# Mutating a helical minibinder against thioredoxin

The starting design was an 89-residue helical minibinder that laid its first helix across a patch of loops and short helical stretches on a Eubacteriales thioredoxin, with its third helix alongside.

Target sequence: MVKKINSSEFEQVKNNKAIIVDFSAEWCGPCKMLAPVMEQLSDEITDVEFYNIDVDENPDLAREYRIMNIPAVIAIKGGQVAGQQIGLVSKDDMKGFIDGVF

Starting binder: QFYSRYLILEFIYLFHDGRKKYAKDPRAFRRFARRELRRFRRMIDEAVRKGLLTPEEKEQLYNGYRNLKRKFRKYLRELRRRLRRERRQ

Here is the predicted structure of the unmutated complex.
Amino acid sequence: MVKKINSSEFEQVKNNKAIIVDFSAEWCGPCKMLAPVMEQLSDEITDVEFYNIDVDENPDLAREYRIMNIPAVIAIKGGQVAGQQIGLVSKDDMKGFIDGVF
Amino acid sequence: QFYSRYLILEFIYLFHDGRKKYAKDPRAFRRFARRELRRFRRMIDEAVRKGLLTPEEKEQLYNGYRNLKRKFRKYLRELRRRLRRERRQ
């Protein structure tokens, strides 16, 4: 399951062992296309936590991670950015990204 | 698609900075936000007039604009209420 969180909730999880953060917005068509892909992967990859952060609701956090385009998927490993995947990609490509960073 | 999403994000960040800058001055924030919303709308209208946008990019820009306008109005109401409560103390 992909959990939608705010900046306060993110502070509680950001240092966890393996997390995936999908930065998105309601006005972003490609973000809506990626959302079911992320949900499917969250069910298949159970040792990684999946989160969603809305950039309109959390602009300071989005700026902190220098989000200049969305969808932007950021992999964080023990509090350190381990990689990023920008834009809409296939489920196979997204899975490959996640497997490659964790 | 890069241009439309990039522009919306820049205005989101600009409004966030304005909220911090004018946190104690609702009149100044309102003037700032109305000016920047007008500039954003003119940029969209200009890009439409020049035929620079796909239908999807146009839809994204108008949705981003409307969302930002809604958030400005909500924030301004909340700011005025908060400062009014602080003044009563």
């Amino acid at each position: 399951m992909v959990k939608k969180i705010n900046s306060s909730e993110f502070e509680q999880v950001k240092n966890n062992k393996a997390i995936i953060v999908d930065f998105s917005a309601e006005w972003c068509g490609p973000c809506k296309m990626l959302a079911p892909v992320m949900e499917q992967l969250s069910d298949e990859i159970t040792d990684v936590e999946f989160y969603n952060i809305d950039v309109d609701e959390n602009p300071d956090l989005a700026r902190e991670y220098r989000i200049m385009n969305i969808p932007a998927v950021i992999a964080i490993k023990g509090g350190q950015v381990a990689g990023q995947q920008i834009g809409l990609v296939s489920k196979d490509d997204m899975k490959g990204f996640i497997d490659g960073v964790f | 698609q890069f241009y439309s999403r990039y522009l919306i994000l820049e205005f989101i960040y600009l409004f966030h900075d304005g909220r911090k800058k004018y946190a104690k001055d609702p009149r100044a924030f309102r003037r700032f936000a109305r000016r920047e919303l007008r500039r954003f709308r003119r940029m969209i209208d200009e890009a439409v007039r020049k035929g620079l946008l796909t239908p999807e990019e146009k839809e994204q820009l108008y949705n981003g604009y409307r969302n930002l306008k809604r958030k400005f109005r909500k924030y301004l109401r909340e700011l005025r209420r908060r400062l009014r409560r602080e003044r009563r103390q």

Along helix 1, binder R5, I8 and I12 gathered around target W27, while binder Y6 and L9 met the loop carrying target M68. Further on, binder Y13, H16 and D17 faced the target helix spanning P59 to R63. From helix 3, binder N67 and K71 reached target D56. All structures and binding effects described here were computed, not measured.

## Q1L, R5M, I8Y and K71H

Together, Q1L, R5M, I8Y and K71H were predicted to destabilize the complex. Methionine could not reproduce the hydrogen bonds from binder R5 to target N69 and I70, but the candidate had no reliable pose, and no single mutation could be blamed.

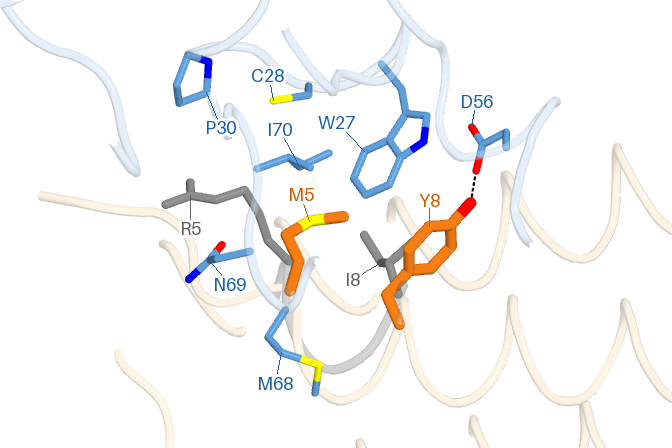
R5M and I8Y near target W27, N69 and I70, with old side chains in gray, new ones in orange and target residues in blue. The close-ups each come from a single predicted structure, whose polar contacts are dashed; some don't hold up in repeat predictions, and the text doesn't count them.

## R5K, L9F, I12M and D17E

For R5K, L9F, I12M and D17E, the prediction was a large destabilization. All four positions had touched the target, with binder L9 nestled against target V55, M68 and N69. Although each swap was chemically conservative, the binder could no longer be placed with confidence, leaving the cause unresolved.

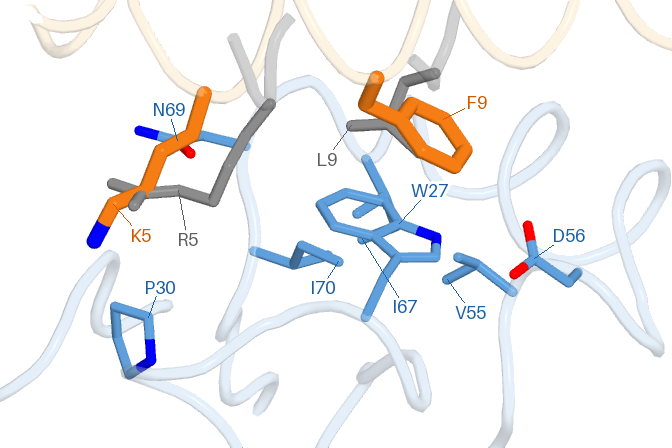
L9F and R5K beside target W27, V55, I67 and N69.

## Y13M

Y13M alone was predicted to destabilize the complex. Binder Y13 had rested on target P59, A62 and R63 and hydrogen-bonded to the backbone of target I67. No dependable pose emerged for methionine, perhaps because a flexible chain substituted poorly for a flat ring.

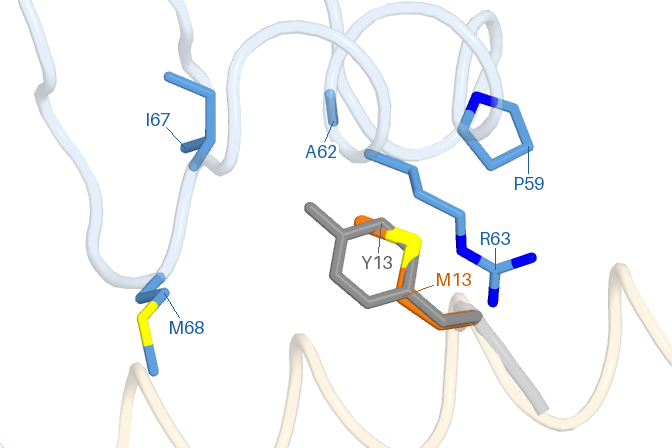
Y13M among target P59, A62, R63 and I67.

## R5F

R5F left predicted stability about unchanged. Phenylalanine gave up the hydrogen bonds to target N69 and I70 but extended the packing to target C28 and P30, while binder K71 gained a salt bridge to target D56. Gains and losses may have cancelled, and the mutation was not kept.

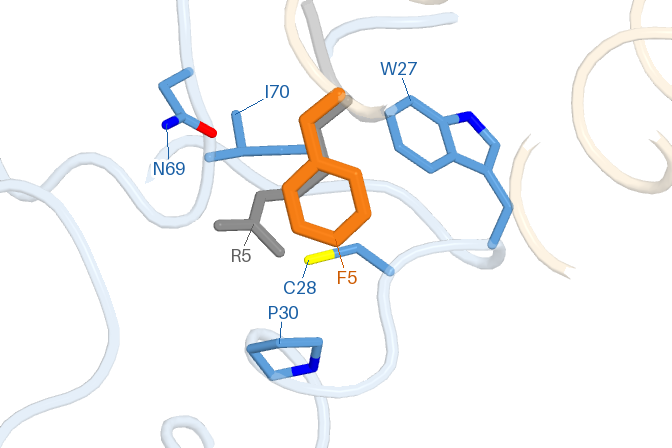
R5F beside target W27, C28, P30, N69 and I70.

## Y13F

With Y13F, the modelled complex was about as stable as before. The ring stayed against target A62 and R63, though it lost contact with target P59 and the hydrogen bond to target I67. Set beside Y13M, this suggested that the ring mattered more than its hydroxyl.

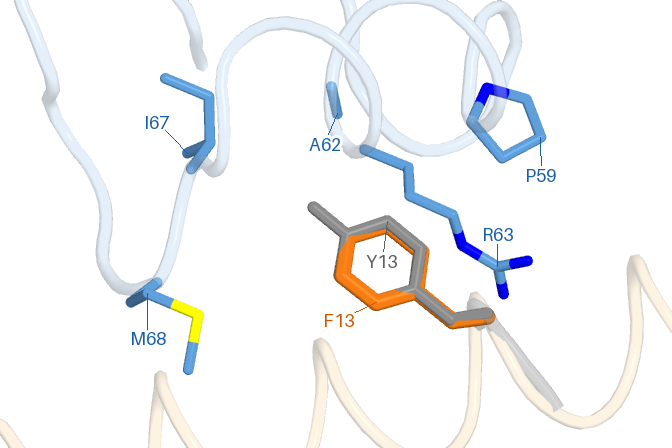
Y13F with target P59, A62, R63 and I67.

## K71Y

K71Y was predicted to destabilize the complex, so the starting design remained the current lead. Binder K71 had lain against target D56. Removing a positive charge beside an acidic loop might have been costly, but without a trustworthy pose the reason stayed open.

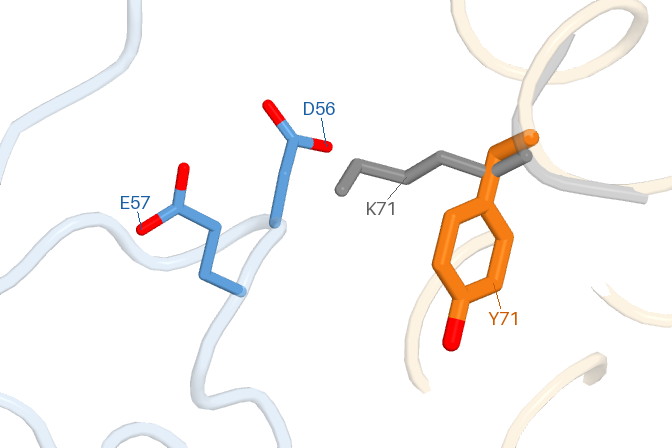
K71Y, laid onto the earlier design's pose, near target D56 and E57.

## R5S

R5S was predicted to stabilize the complex greatly, and this candidate became the current lead. Serine retained contact with target W27 and the hydrogen bonds to target N69 and the I70 backbone. New backbone-mediated hydrogen bonds joined binder Y6 to target N69 and binder Q60 to target G29. A small polar residue probably satisfied the loop while letting the binder settle better than arginine or phenylalanine allowed.

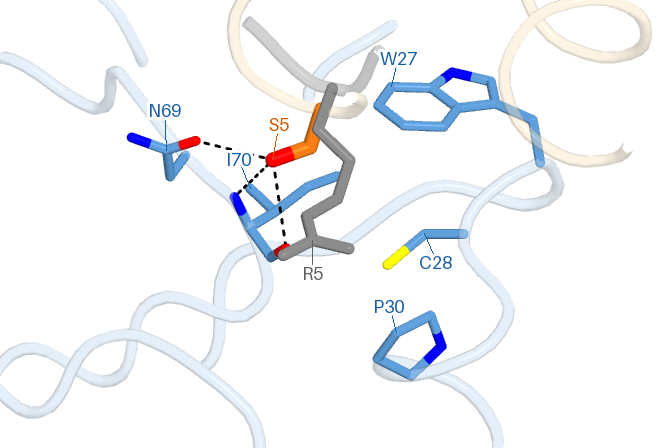
R5S next to target W27, N69 and I70.

## I8M

Made on the new lead, I8M had a destabilizing predicted effect. Methionine touched target W27 as isoleucine had, but binder N67 lost its hydrogen bond to target D56. The stiffer, branched isoleucine may have helped hold the neighbouring helix in position.

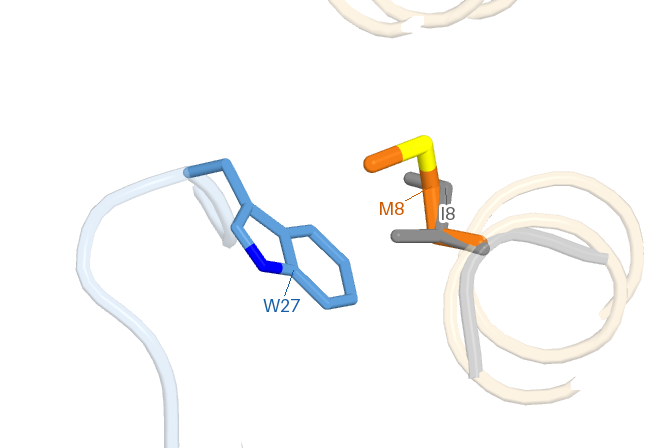
I8M against target W27.

## Y6F, I8W, L9W and Y13W

Combining Y6F, I8W, L9W and Y13W was predicted to destabilize the complex severely. The original residues had covered target W27, V55 and much of the stretch from P59 to N69. The tryptophans plausibly overcrowded this surface, although no convincing pose was available to check.

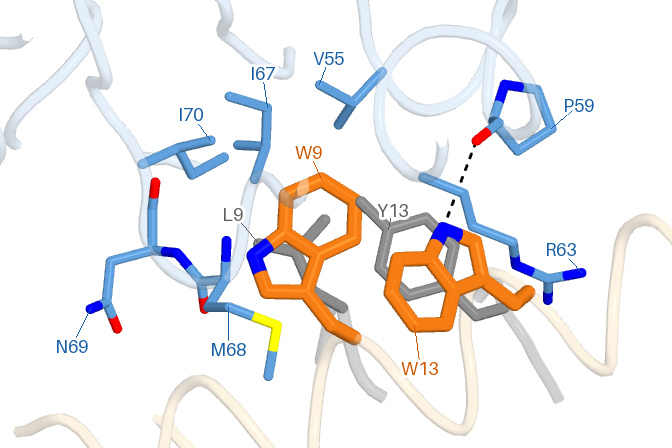
L9W and Y13W near target V55, P59, R63 and M68.

## D17E

D17E brought a large predicted destabilization. Binder D17 had formed a salt bridge with target R63, whereas glutamate made no persistent contact with the target. Since the charge was the same, the pairing seemed to depend on side-chain length.

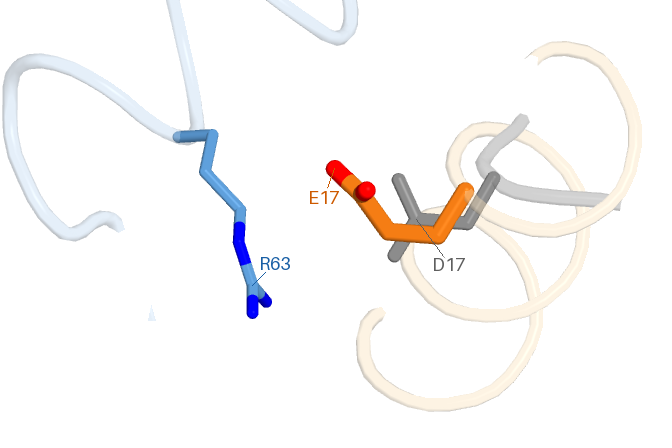
D17E and target R63.

## H16M

H16M made little difference to computed stability and was not retained. Methionine kept the packing against target P59 and D60 and reached target R63, but lost the hydrogen bond to D60. Binder Y13 also slipped off target P59, so the exchange was apparently even.

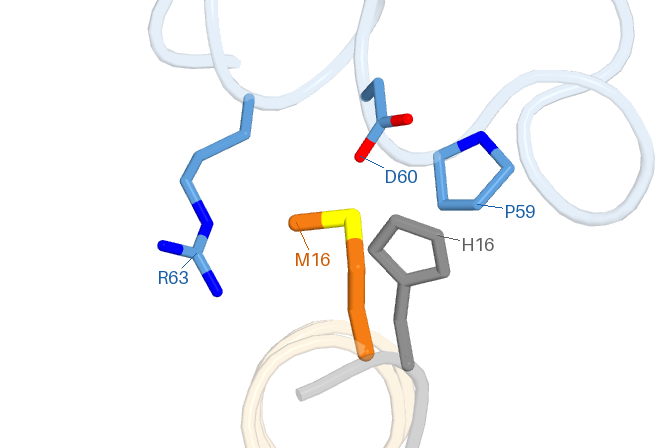
H16M beside target P59, D60 and R63.

## H16A

H16A was predicted to stabilize the complex and joined R5S in the current lead. Alanine touched only target P59, giving up target D60, while distant binder F2 gained contact with target G87. The local contacts did not explain the gain, though less bulk may have eased the seating of helix 1.

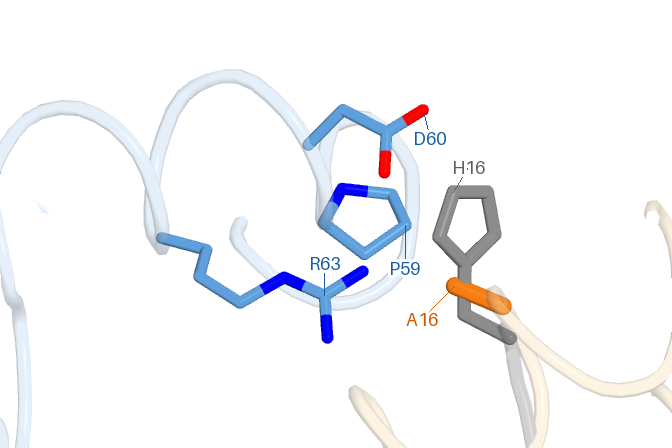
H16A facing target P59, D60 and R63.

## Y3N

Y3N was essentially neutral for predicted stability, leaving the current lead in place. Binder Y3 had only grazed target N69, whereas asparagine hydrogen-bonded to it, and binder N63 gained packing against target W27. Binder F2, however, left target N69 and G87, possibly offsetting those gains.

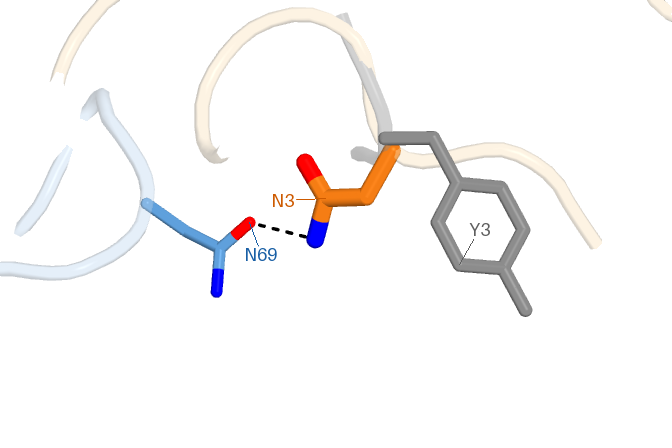
Y3N next to target N69.

## Y13R

Y13R was predicted to destabilize the complex strongly. Arginine still hydrogen-bonded to the backbone of target I67 but lost target P59 and A62, and binder L9 came away from target I67. This again pointed to ring packing, and a positive charge beside target R63 may have added a penalty.

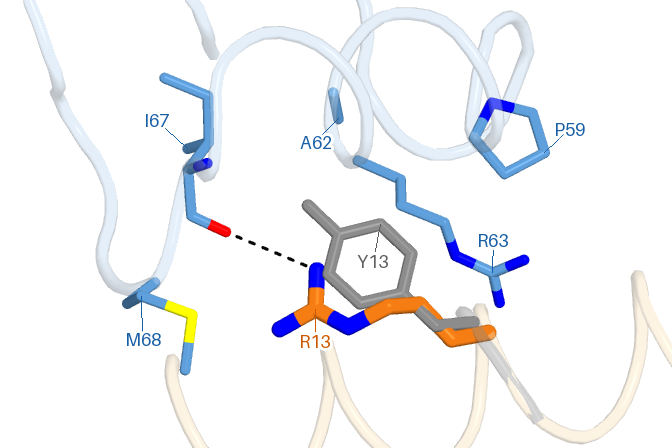
Y13R among target P59, A62, R63 and I67.

## N67H

Predicted stability held roughly steady with N67H, which was not carried forward. Like asparagine, histidine touched target W27 and hydrogen-bonded to target D56, so either seemed able to fill the role. Extra packing against D56, and a hydrogen bond from binder K71 to its backbone, brought no evident benefit.

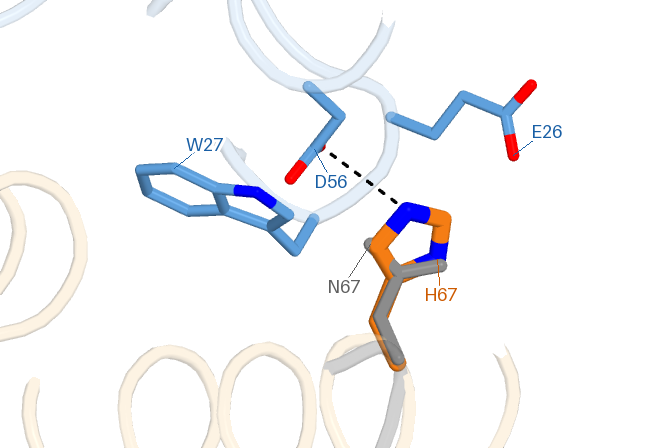
N67H near target E26, W27 and D56.

## F2Q, Y6M, I8R and N63W

The candidate carrying F2Q, Y6M, I8R and N63W was predicted to destabilize the complex substantially. Binder Q2 lost the contact with target G87, and binder M6 shifted from target M68 to N69. Binder R8 and W63 both touched target W27, but binder Q60 no longer did. Binder S5 also lost its hydrogen bond to target I70, and binder L9 its contact with target I67. This suggested a broad disturbance that could not be assigned to one mutation.

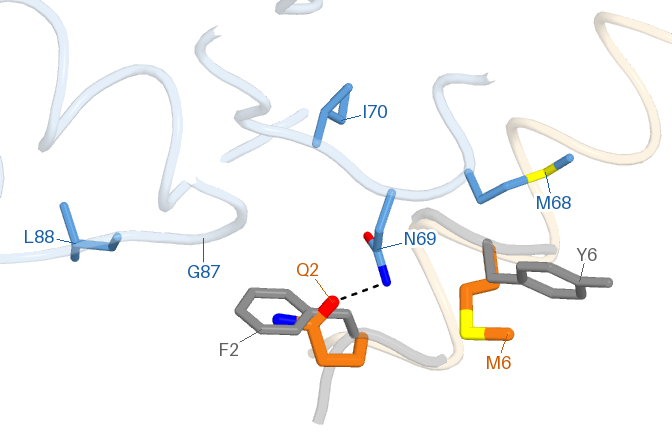
F2Q and Y6M beside target M68, N69 and G87.

## D17I

D17I sharply destabilized the modelled complex. Isoleucine lay against target R63 but could not form the salt bridge, and binder F2 and N67 lost packing elsewhere. Together with D17E, this argued that the position needed both the charge and the short reach of aspartate.

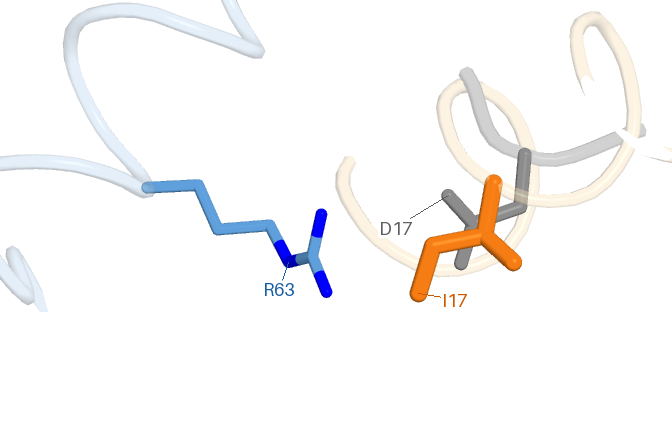
D17I beside target R63.

## Y3N, Y6S, A33G and K71F

Together, Y3N, Y6S, A33G and K71F were predicted to stabilize the complex, and all were kept. Binder N3 hydrogen-bonded to target N69, and binder S6 replaced packing against target M68 with a hydrogen bond to its backbone. Binder F71 covered target E57 as well as D56, while position 33, in helix 2, still made no lasting target contact.

Elsewhere, binder R70 gained a salt bridge to target E26, binder N63 met target W27, binder I12 moved from target W27 to P59, and binder F2 left target N69 and G87. No one mutation could take the credit. Y3N alone had been neutral, and the earlier K71Y result cautioned against assuming that a ring at binder position 71 helped by itself.

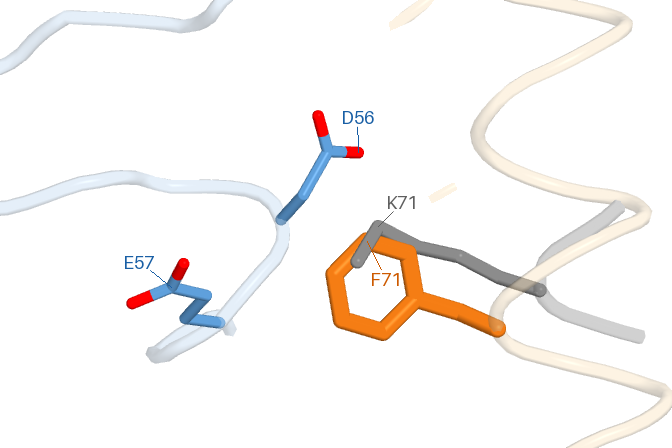
K71F against target D56 and E57.

## The resulting design

The best design overall carried Y3N, R5S, Y6S, H16A, A33G and K71F. It was predicted to form a far more stable complex than the starting design, and its interface was modelled with confidence.

Final binder: QFNSSSLILEFIYLFADGRKKYAKDPRAFRRFGRRELRRFRRMIDEAVRKGLLTPEEKEQLYNGYRNLKRFFRKYLRELRRRLRRERRQ

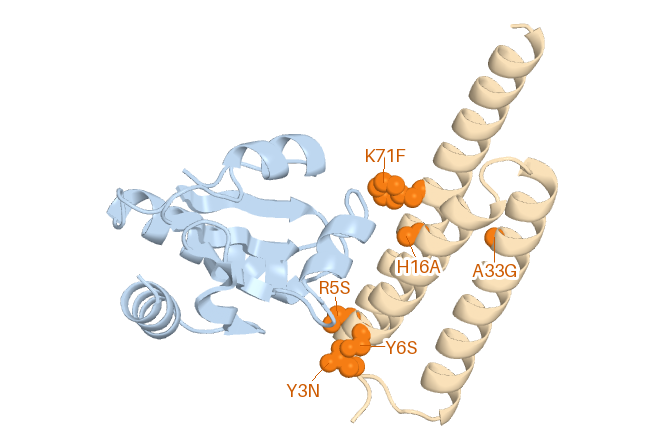
The whole final complex, with the target in pale blue, the binder in pale orange and side chains that differ from the start as orange spheres.

## What this thioredoxin wants from a binder

The predictions favored a helix with a moderately sized hydrophobic centre: binder I8 on target W27, binder L9 against target V55 and I67 to N69, and tyrosine or phenylalanine at binder position 13 against target A62 and R63. On either side they favored small residues, most clearly serine at binder position 5, hydrogen-bonding to target N69, and alanine at position 16, against target P59. Aspartate was strongly preferred at binder position 17 for its salt bridge with target R63.

Helix 3 supplied a second line of modelled contacts, with binder Q60, N63 and N67 around target W27, and either asparagine or histidine at position 67 bonding to target D56. Binder N3, S6 and F71 were favored only as a group that included G33.

The predictions argued against methionine at binder position 8, methionine or arginine at 13, glutamate or isoleucine at 17, tyrosine alone at 71, and loading the central face with several large rings at once. Added contacts often brought no predicted gain, and the single mutations that improved the computed complex both made a side chain smaller.